The starting design is a nanobody modelled against the bacterial small ribosomal subunit protein bS16, with its CDR2 and CDR3 loops resting on the target's β-strands. All structures and outcomes here are computational predictions, and none comes from a binding experiment.

Target sequence: MSVKIRLARRGKKNAPFYHIVVSDERQPRDSSFVELVGTYDVSSKEKRVVADKERIAYWLSKGAKPTETVSKLIKNI

Starting nanobody: QVQLQESGGGLVQAGGSLRLSCAASGNLSSIRSTGWYRQAPGKEREFVAGILYDGYTAYADSVKGRFTISRDNAKNTVYLQMNSLKPEDTAVYYCAVSKSLNPDREEAVDYWGQGTQVTVSS

This is the structural model for those sequences.
């Protein structure tokens, strides 16, 4: 089973907001995900990332593959 | 550290509505999600609905379309509006808060309320 850590868009049209999710690559991109592990609020001045570091570390240890964008976001947490 | 006070339970006829409230007090700075769970006699406690700090909501399949979770940040209160109630909704409903981003993870709940009884008669 190949698991990815990716962004899922959630915000309004003028206020983009993302969830950082763990998903099974065999499932449709928008249908379901295994776990929510963070949020990324692009619309705030601070470009705020809220991340569950312990859950991200767990999934990385199980071989989950973050997308390039997610890799950059979690590098600084 | 965190106190939760549920209210709004009671006896209602099938097809009726109730609104549950969960007022939170204490140090809420690390709380990321609030949820409602329920436990019927002889059954395991199950997730009903949850709301994240950013406003996104999640629902158990059995209540989608009938229940709505919402939050009043000025009052630190989360509501569960329950419409089209069925006898199978009869349970003790518990408010739960968590530092986790996943309100449906019962094992991650940090604080529980005392529960409020909801009884739906046919």
């Amino acid at each position: 089973m190949s698991v990815k850590i990716r962004l899922a868009r959630r915000g309004k049209k003028n206020a983009p907001f993302y969830h950082i999710v763990v998903s099974d690559e065999r499932q449709p991109r928008d249908s379901s995900f295994v776990e929510l592990v963070g949020t990324y609020d692009v619309s705030s001045k601070e470009k705020r990332v809220v991340a569950d570091k312990e859950r991200i570390a767990y999934w990385l240890s199980k071989g989950a593959k973050p997308t390039e964008t997610v890799s950059k976001l979690i590098k600084n947490i | 550290q965190v106190q939760l006070q549920e209210s709004g339970g009671g006896l209602v006829q099938a097809g009726g509505s109730l609104r549950l409230s969960c007022a939170a007090s204490g140090n809420l700075s690390s709380i990321r999600s609030t949820g409602w769970y329920r436990q019927a006699p002889g059954k395991e406690r199950e997730f009903v609905a949850g709301i994240l700090y950013d406003g996104y909501t999640a629902y158990a399949d059995s209540v989608k379309g009938r229940f709505t979770i919402s939050r009043d940040n000025a009052k630190n209160t989360v509501y569960l509006q329950m419409n089209s109630l069925k006898p199978e909704d009869t349970a003790v409903y518990y408010c739960a808060v968590s530092k986790s981003l996943n309100p449906d993870r019962e094992e991650a709940v940090d604080y529980w309320g005392q529960g409020t009884q909801v009884t739906v008669s046919s």

Residues are numbered sequentially along each chain, not by an antibody scheme. In CDR2, L52 packs against target L36, while Y53 hydrogen-bonds to target T39 and leans on T39 and V50. Its neighbor D54 touches target F17 and hydrogen-bonds to H19, which the binder's Y56 also contacts. In CDR3, L101 lies across target L36, V37 and G38, and N102 packs on L36 and hydrogen-bonds to its backbone. The binder's R105 sits near another positive charge, target R55.

Each mutant is built on the best design so far, the parent sequence, and compared with it.

What does Y56D+N102L do to the starting design?

Prediction: The pair is predicted to be deleterious. The mutant has no reliable pose, so only the old contacts can guide us. Aspartate removes the ring that lay against target H19, and leucine's side chain cannot make asparagine's hydrogen bond to the L36 backbone. Either could matter, and the starting design stays.

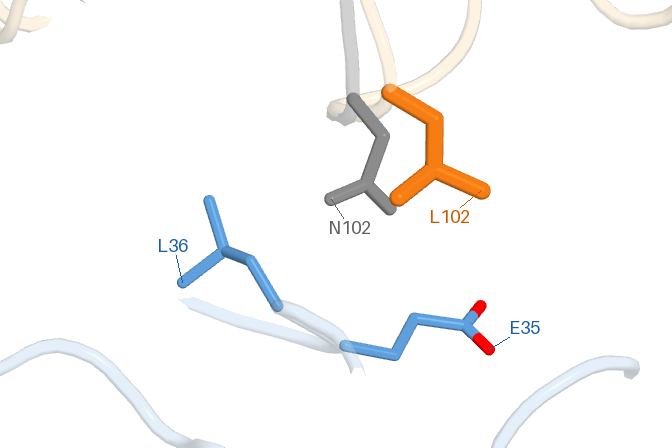
N102L overlaid on the parent's pose near target E35 and L36, with the old side chain in gray, the new one in orange and target residues in blue. These views use one predicted model apiece and draw its polar contacts as dashes; the description keeps to bonds found in a majority of the models.

How does D54Y, in CDR2, fare?

Prediction: It is predicted to destabilize the complex. The small, acidic D54 fits against target F17 while hydrogen-bonding to H19. Tyrosine is much bulkier and carries its polar group farther out, so it probably cannot do both, though the mutant's placement is too uncertain to confirm this.

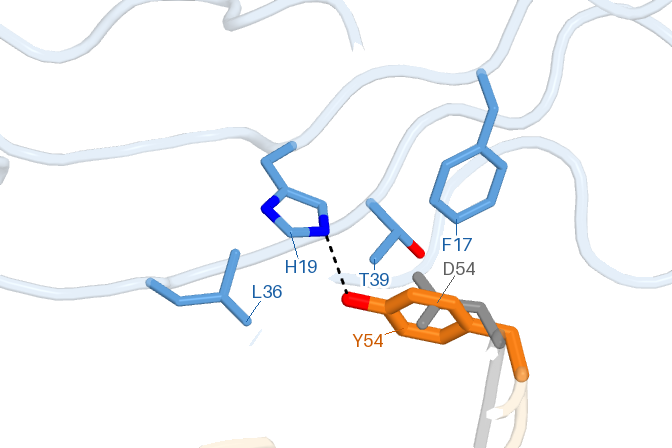
D54Y beside target F17, H19, L36 and T39.

What about Y53W+K99R?

Prediction: A deleterious effect is predicted. Binder K99 has no steady contact with the target, whereas Y53 both packs and hydrogen-bonds at T39. Tryptophan's larger ring and missing hydroxyl make it the likelier cause, but without a convincing pose or a single mutant, arginine cannot be cleared.

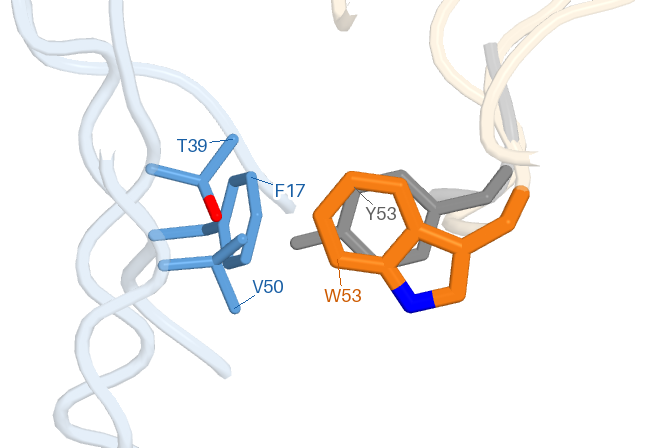
Y53W with target F17, T39 and V50.

What happens with R105S, in CDR3?

Prediction: This mutation is predicted to destabilize the complex. Serine removes the like-charge pairing with target R55, which should be a relief, yet the mutant finds no dependable pose. The contacts don't explain the result.

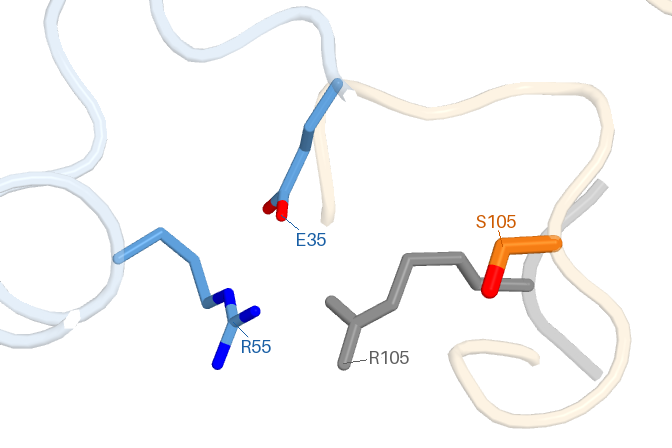
R105S near target E35 and R55.

How does L101F+R105K compare?

Prediction: The pair is predicted to be beneficial, and it becomes the parent sequence. F101 keeps leucine's contacts with target L36, V37 and G38 and extends to T39, V50, A51 and D52. A broad, flat ring suits a surface where glycine, lacking a side chain, leaves the strand exposed. K105 hydrogen-bonds to the backbone of target V34 and packs against the acidic E35, a more natural neighbor than R55. Binder L52 loses its packing on L36 along the way. Both mutations look useful, and this mutant cannot divide the credit.

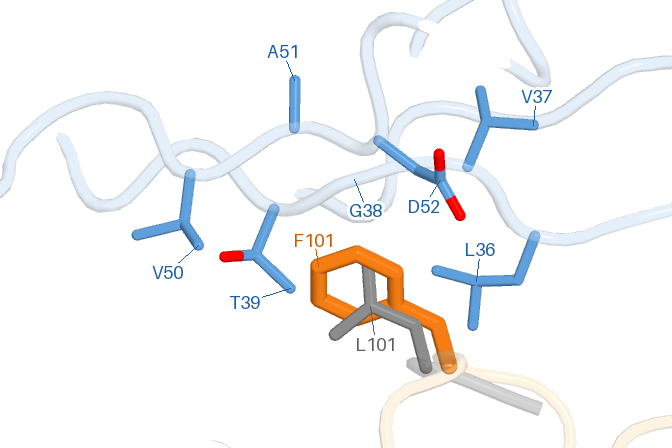
L101F against target L36 to T39 and V50 to D52.

What does F101I+N102F do?

Prediction: It is predicted to be strongly deleterious, and the mutant cannot be placed with confidence. The short, branched isoleucine is unlikely to span the patch from target L36 to D52 as F101 does. Meanwhile, a rigid ring replaces the asparagine that bonded to the L36 backbone. Both changes may contribute.

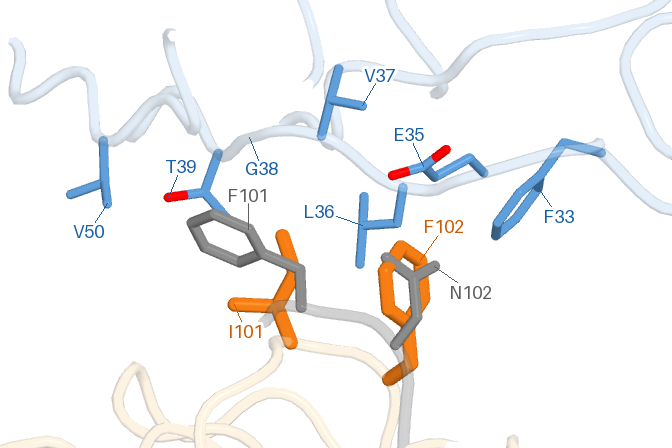
F101I+N102F with target F33, E35 to T39 and V50.

And Y56F, in CDR2?

Prediction: This one is predicted to be neutral. In the current parent, Y56 packs against target R10 and H19, and phenylalanine does the same. The ring appears to do the work, with little help from the hydroxyl. The parent keeps its tyrosine.

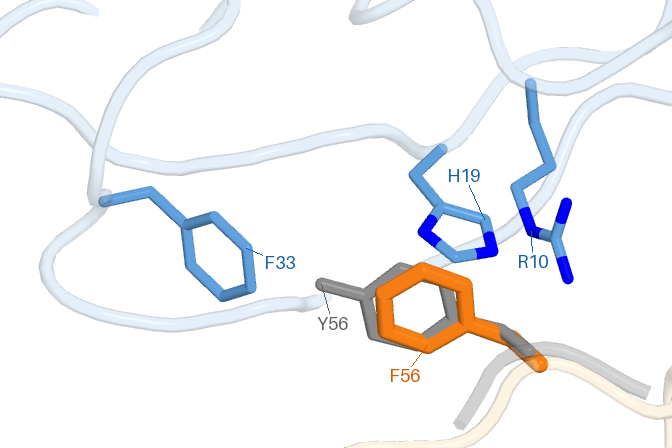
Y56F beside target R10, H19 and F33.

What is the effect of N102Y+K105E?

Prediction: The two are predicted to destabilize the complex severely. Glutamate cannot donate lysine's hydrogen bond to the target V34 backbone, and it would bring a negative charge toward E35. Tyrosine adds bulk where N102 sat against target L36. No trustworthy pose emerges to show which matters more.

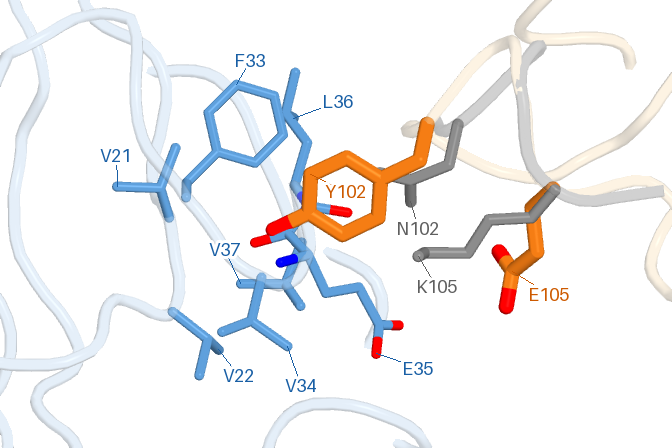
N102Y+K105E overlaid on the parent's pose near target F33, V34, E35, L36 and V37.

How does S33T, in CDR1, turn out?

Prediction: It is predicted to stabilize the complex and is carried forward. Neither serine nor threonine here makes steady contact with the target. The visible change is in CDR2, where Y56 now packs on target L36. Threonine's extra methyl group may help settle the neighboring loops, but the contacts give no direct explanation.

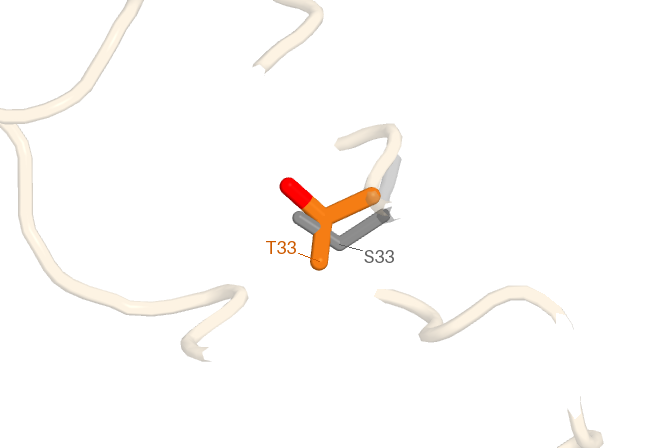
S33T, with no target residue close enough to be drawn.

What about L52Y+Y53F?

Prediction: A strongly deleterious effect is predicted, with no credible pose. L52 only grazes target H19 and L36 in the parent, but that need not mean there is room for tyrosine. Y53F deletes the hydroxyl that hydrogen-bonds to target T39. Crowding, the missing bond or both could be responsible.

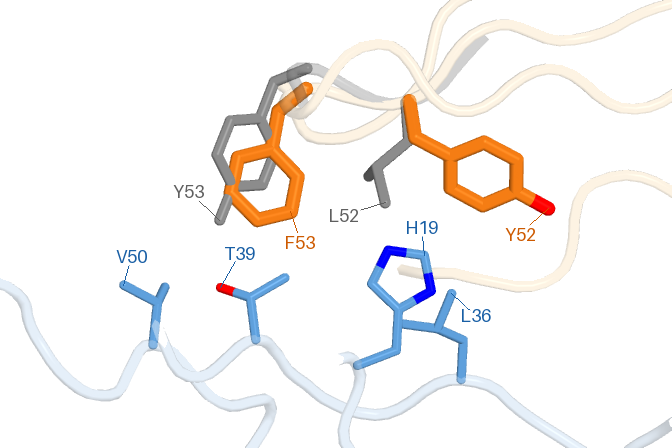
L52Y+Y53F overlaid on the parent's pose with target H19, L36, T39 and V50.

How does D54E+N102Y fare?

Prediction: This pair is predicted to be highly deleterious, and its placement is unresolved. Glutamate keeps the charge of D54 but is a carbon longer, which could spoil the hydrogen bond to target H19. That would agree with D54Y in suggesting that length matters here. However, N102Y also appeared in an earlier unfavorable pair and could account for the loss itself.

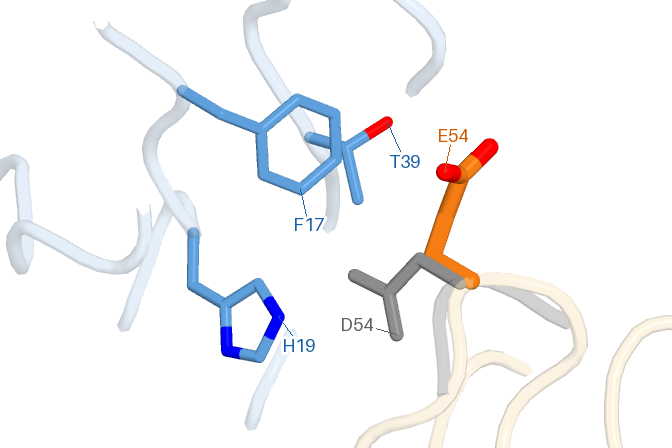
D54E overlaid on the parent's pose beside target F17, H19 and T39.

What does F101L do on its own?

Prediction: It is predicted to destabilize the complex greatly. Leucine still covers target L36, V37 and G38 but no longer reaches T39, V50, A51 or D52, and binder K105 slips off E35. This reversal isolates position 101. Being hydrophobic is evidently not enough, and the reach of the ring is probably what counts.

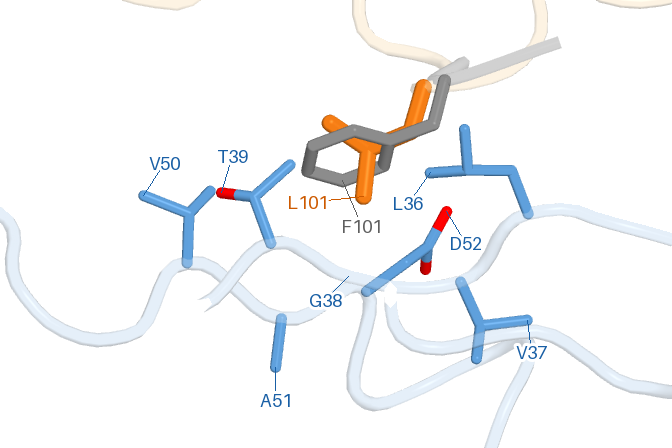
F101L against target L36 to T39 and V50 to D52.

And the combination Y56F+F101L?

Prediction: It too is predicted to be strongly deleterious. L101 again covers only target L36 to G38. F56 keeps H19 but loses L36, and binder K105 gives up its bond to the V34 backbone. Since Y56F was neutral in an earlier parent and F101L alone is costly, leucine is the probable cause.

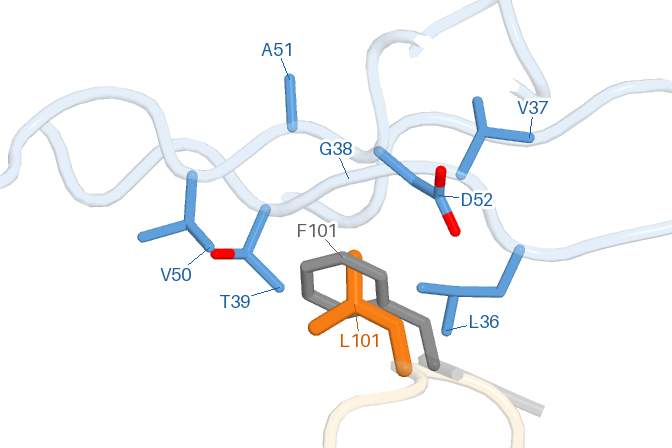
F101L in the double mutant, with target L36 to T39 and V50 to D52.

What happens with R32W+N102M?

Prediction: The pair is predicted to be beneficial and becomes the new parent sequence. In CDR1, R32 only brushed target V50, while W32 packs on both V50 and K47. Tryptophan offers a wide surface for valine and the hydrocarbon stem of lysine, without arginine's positive charge. M102 trades the hydrogen bond to the L36 backbone for packing on target F33, E35 and L36. Its flexible, unbranched chain may fit where leucine and the aromatic rings would not, although all were tried alongside other mutations.

Binder K105 loses its contacts with V34 and E35, so those appear dispensable here. Neither new residue can be credited alone.

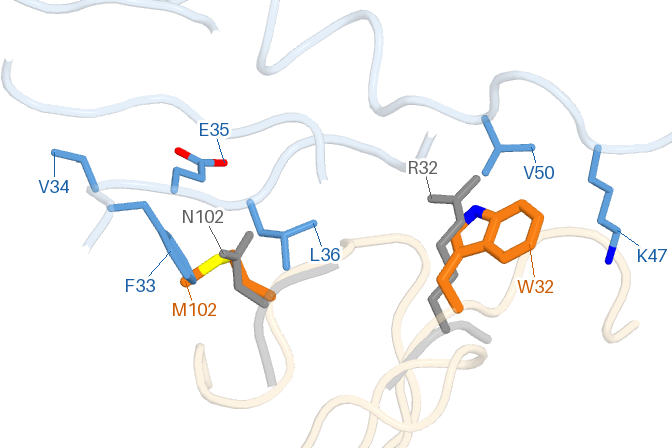
R32W+N102M with target F33 to L36, K47 and V50.

How does Y56G+F101Y compare?

Prediction: Severe destabilization of the complex is predicted. By now Y56 packs on target H19, F33 and L36, and glycine removes that side chain while making the loop more flexible. Y101 keeps a ring but adds a hydroxyl that the patch may not accommodate. With no reliable pose, the two effects cannot be separated.

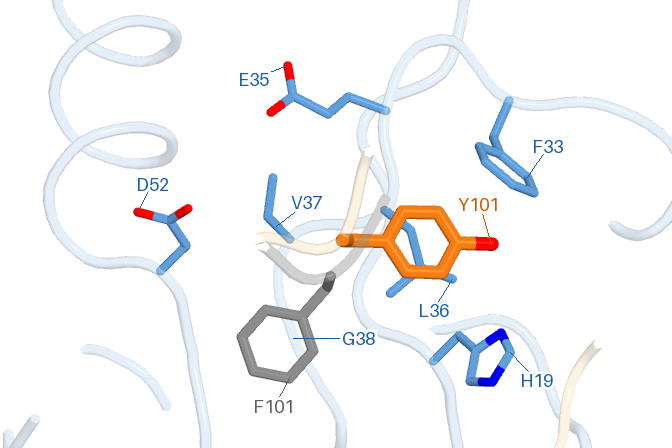
F101Y overlaid on the parent's pose near target L36, V37, G38 and D52.

What is the effect of W32K+Y53R?

Prediction: The pair is predicted to be strongly deleterious, and no well-defined pose is found. Both aromatic side chains that meet target V50 become flexible and positively charged. K32 could be repelled by target K47, and R53 is unlikely to reproduce tyrosine's fit at T39. The parent sequence stays.

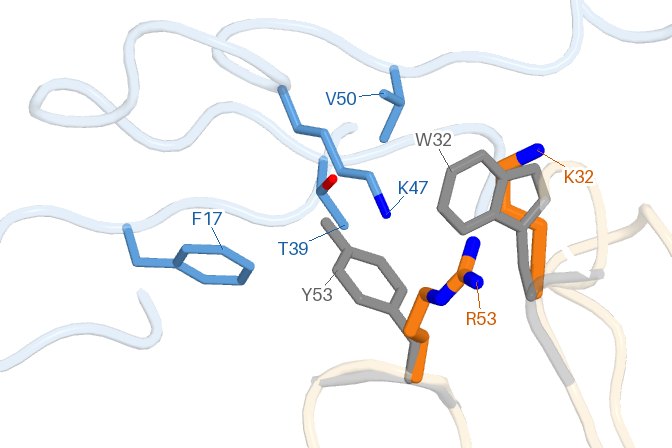
W32K+Y53R overlaid on the parent's pose with target F17, T39, K47 and V50.

The best design overall carries R32W+S33T+L101F+N102M+R105K. It is predicted to bind much better than the starting nanobody, though its modelled interface is only moderately certain.

Final nanobody: QVQLQESGGGLVQAGGSLRLSCAASGNLSSIWTTGWYRQAPGKEREFVAGILYDGYTAYADSVKGRFTISRDNAKNTVYLQMNSLKPEDTAVYYCAVSKSFMPDKEEAVDYWGQGTQVTVSS

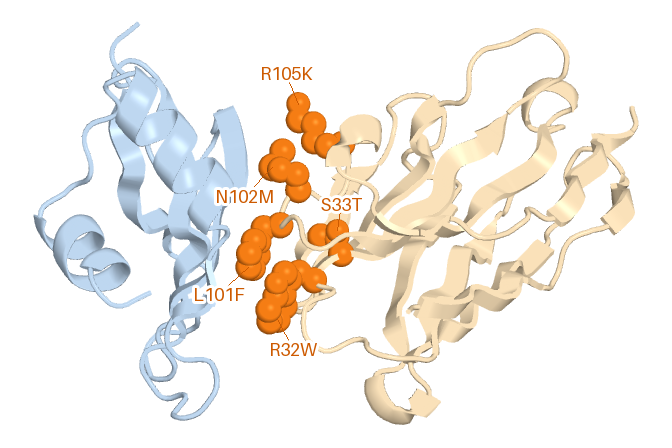
The whole final complex, with the target in pale blue, the binder in pale orange and the side chains that differ from the start as orange spheres.

For this face of bS16, the predictions favor broad packing across the strands, supported by well-placed hydrogen bonds. The clearest preference is for phenylalanine at binder position 101, spanning target L36 to T39 and V50 to D52. They also favor, as a pair, tryptophan at 32 against target K47 and V50 and methionine at 102 against F33, E35 and L36.

In CDR2, the favored pattern is L52 on target L36, Y53 bonded to T39, a short aspartate at 54 bonded to H19, and an aromatic ring at 56, where the hydroxyl seems optional. Threonine at 33 appears to help indirectly, while lysine at 105 is retained without a steady contact.

Single mutants argue against leucine at 101, tyrosine at 54 and serine at 105. More tentatively, because the evidence comes from pairs, the predictions discourage rings at 52 or 102, replacing Y53, removing the ring at 56, a negative charge at 105 and a positive charge at 32.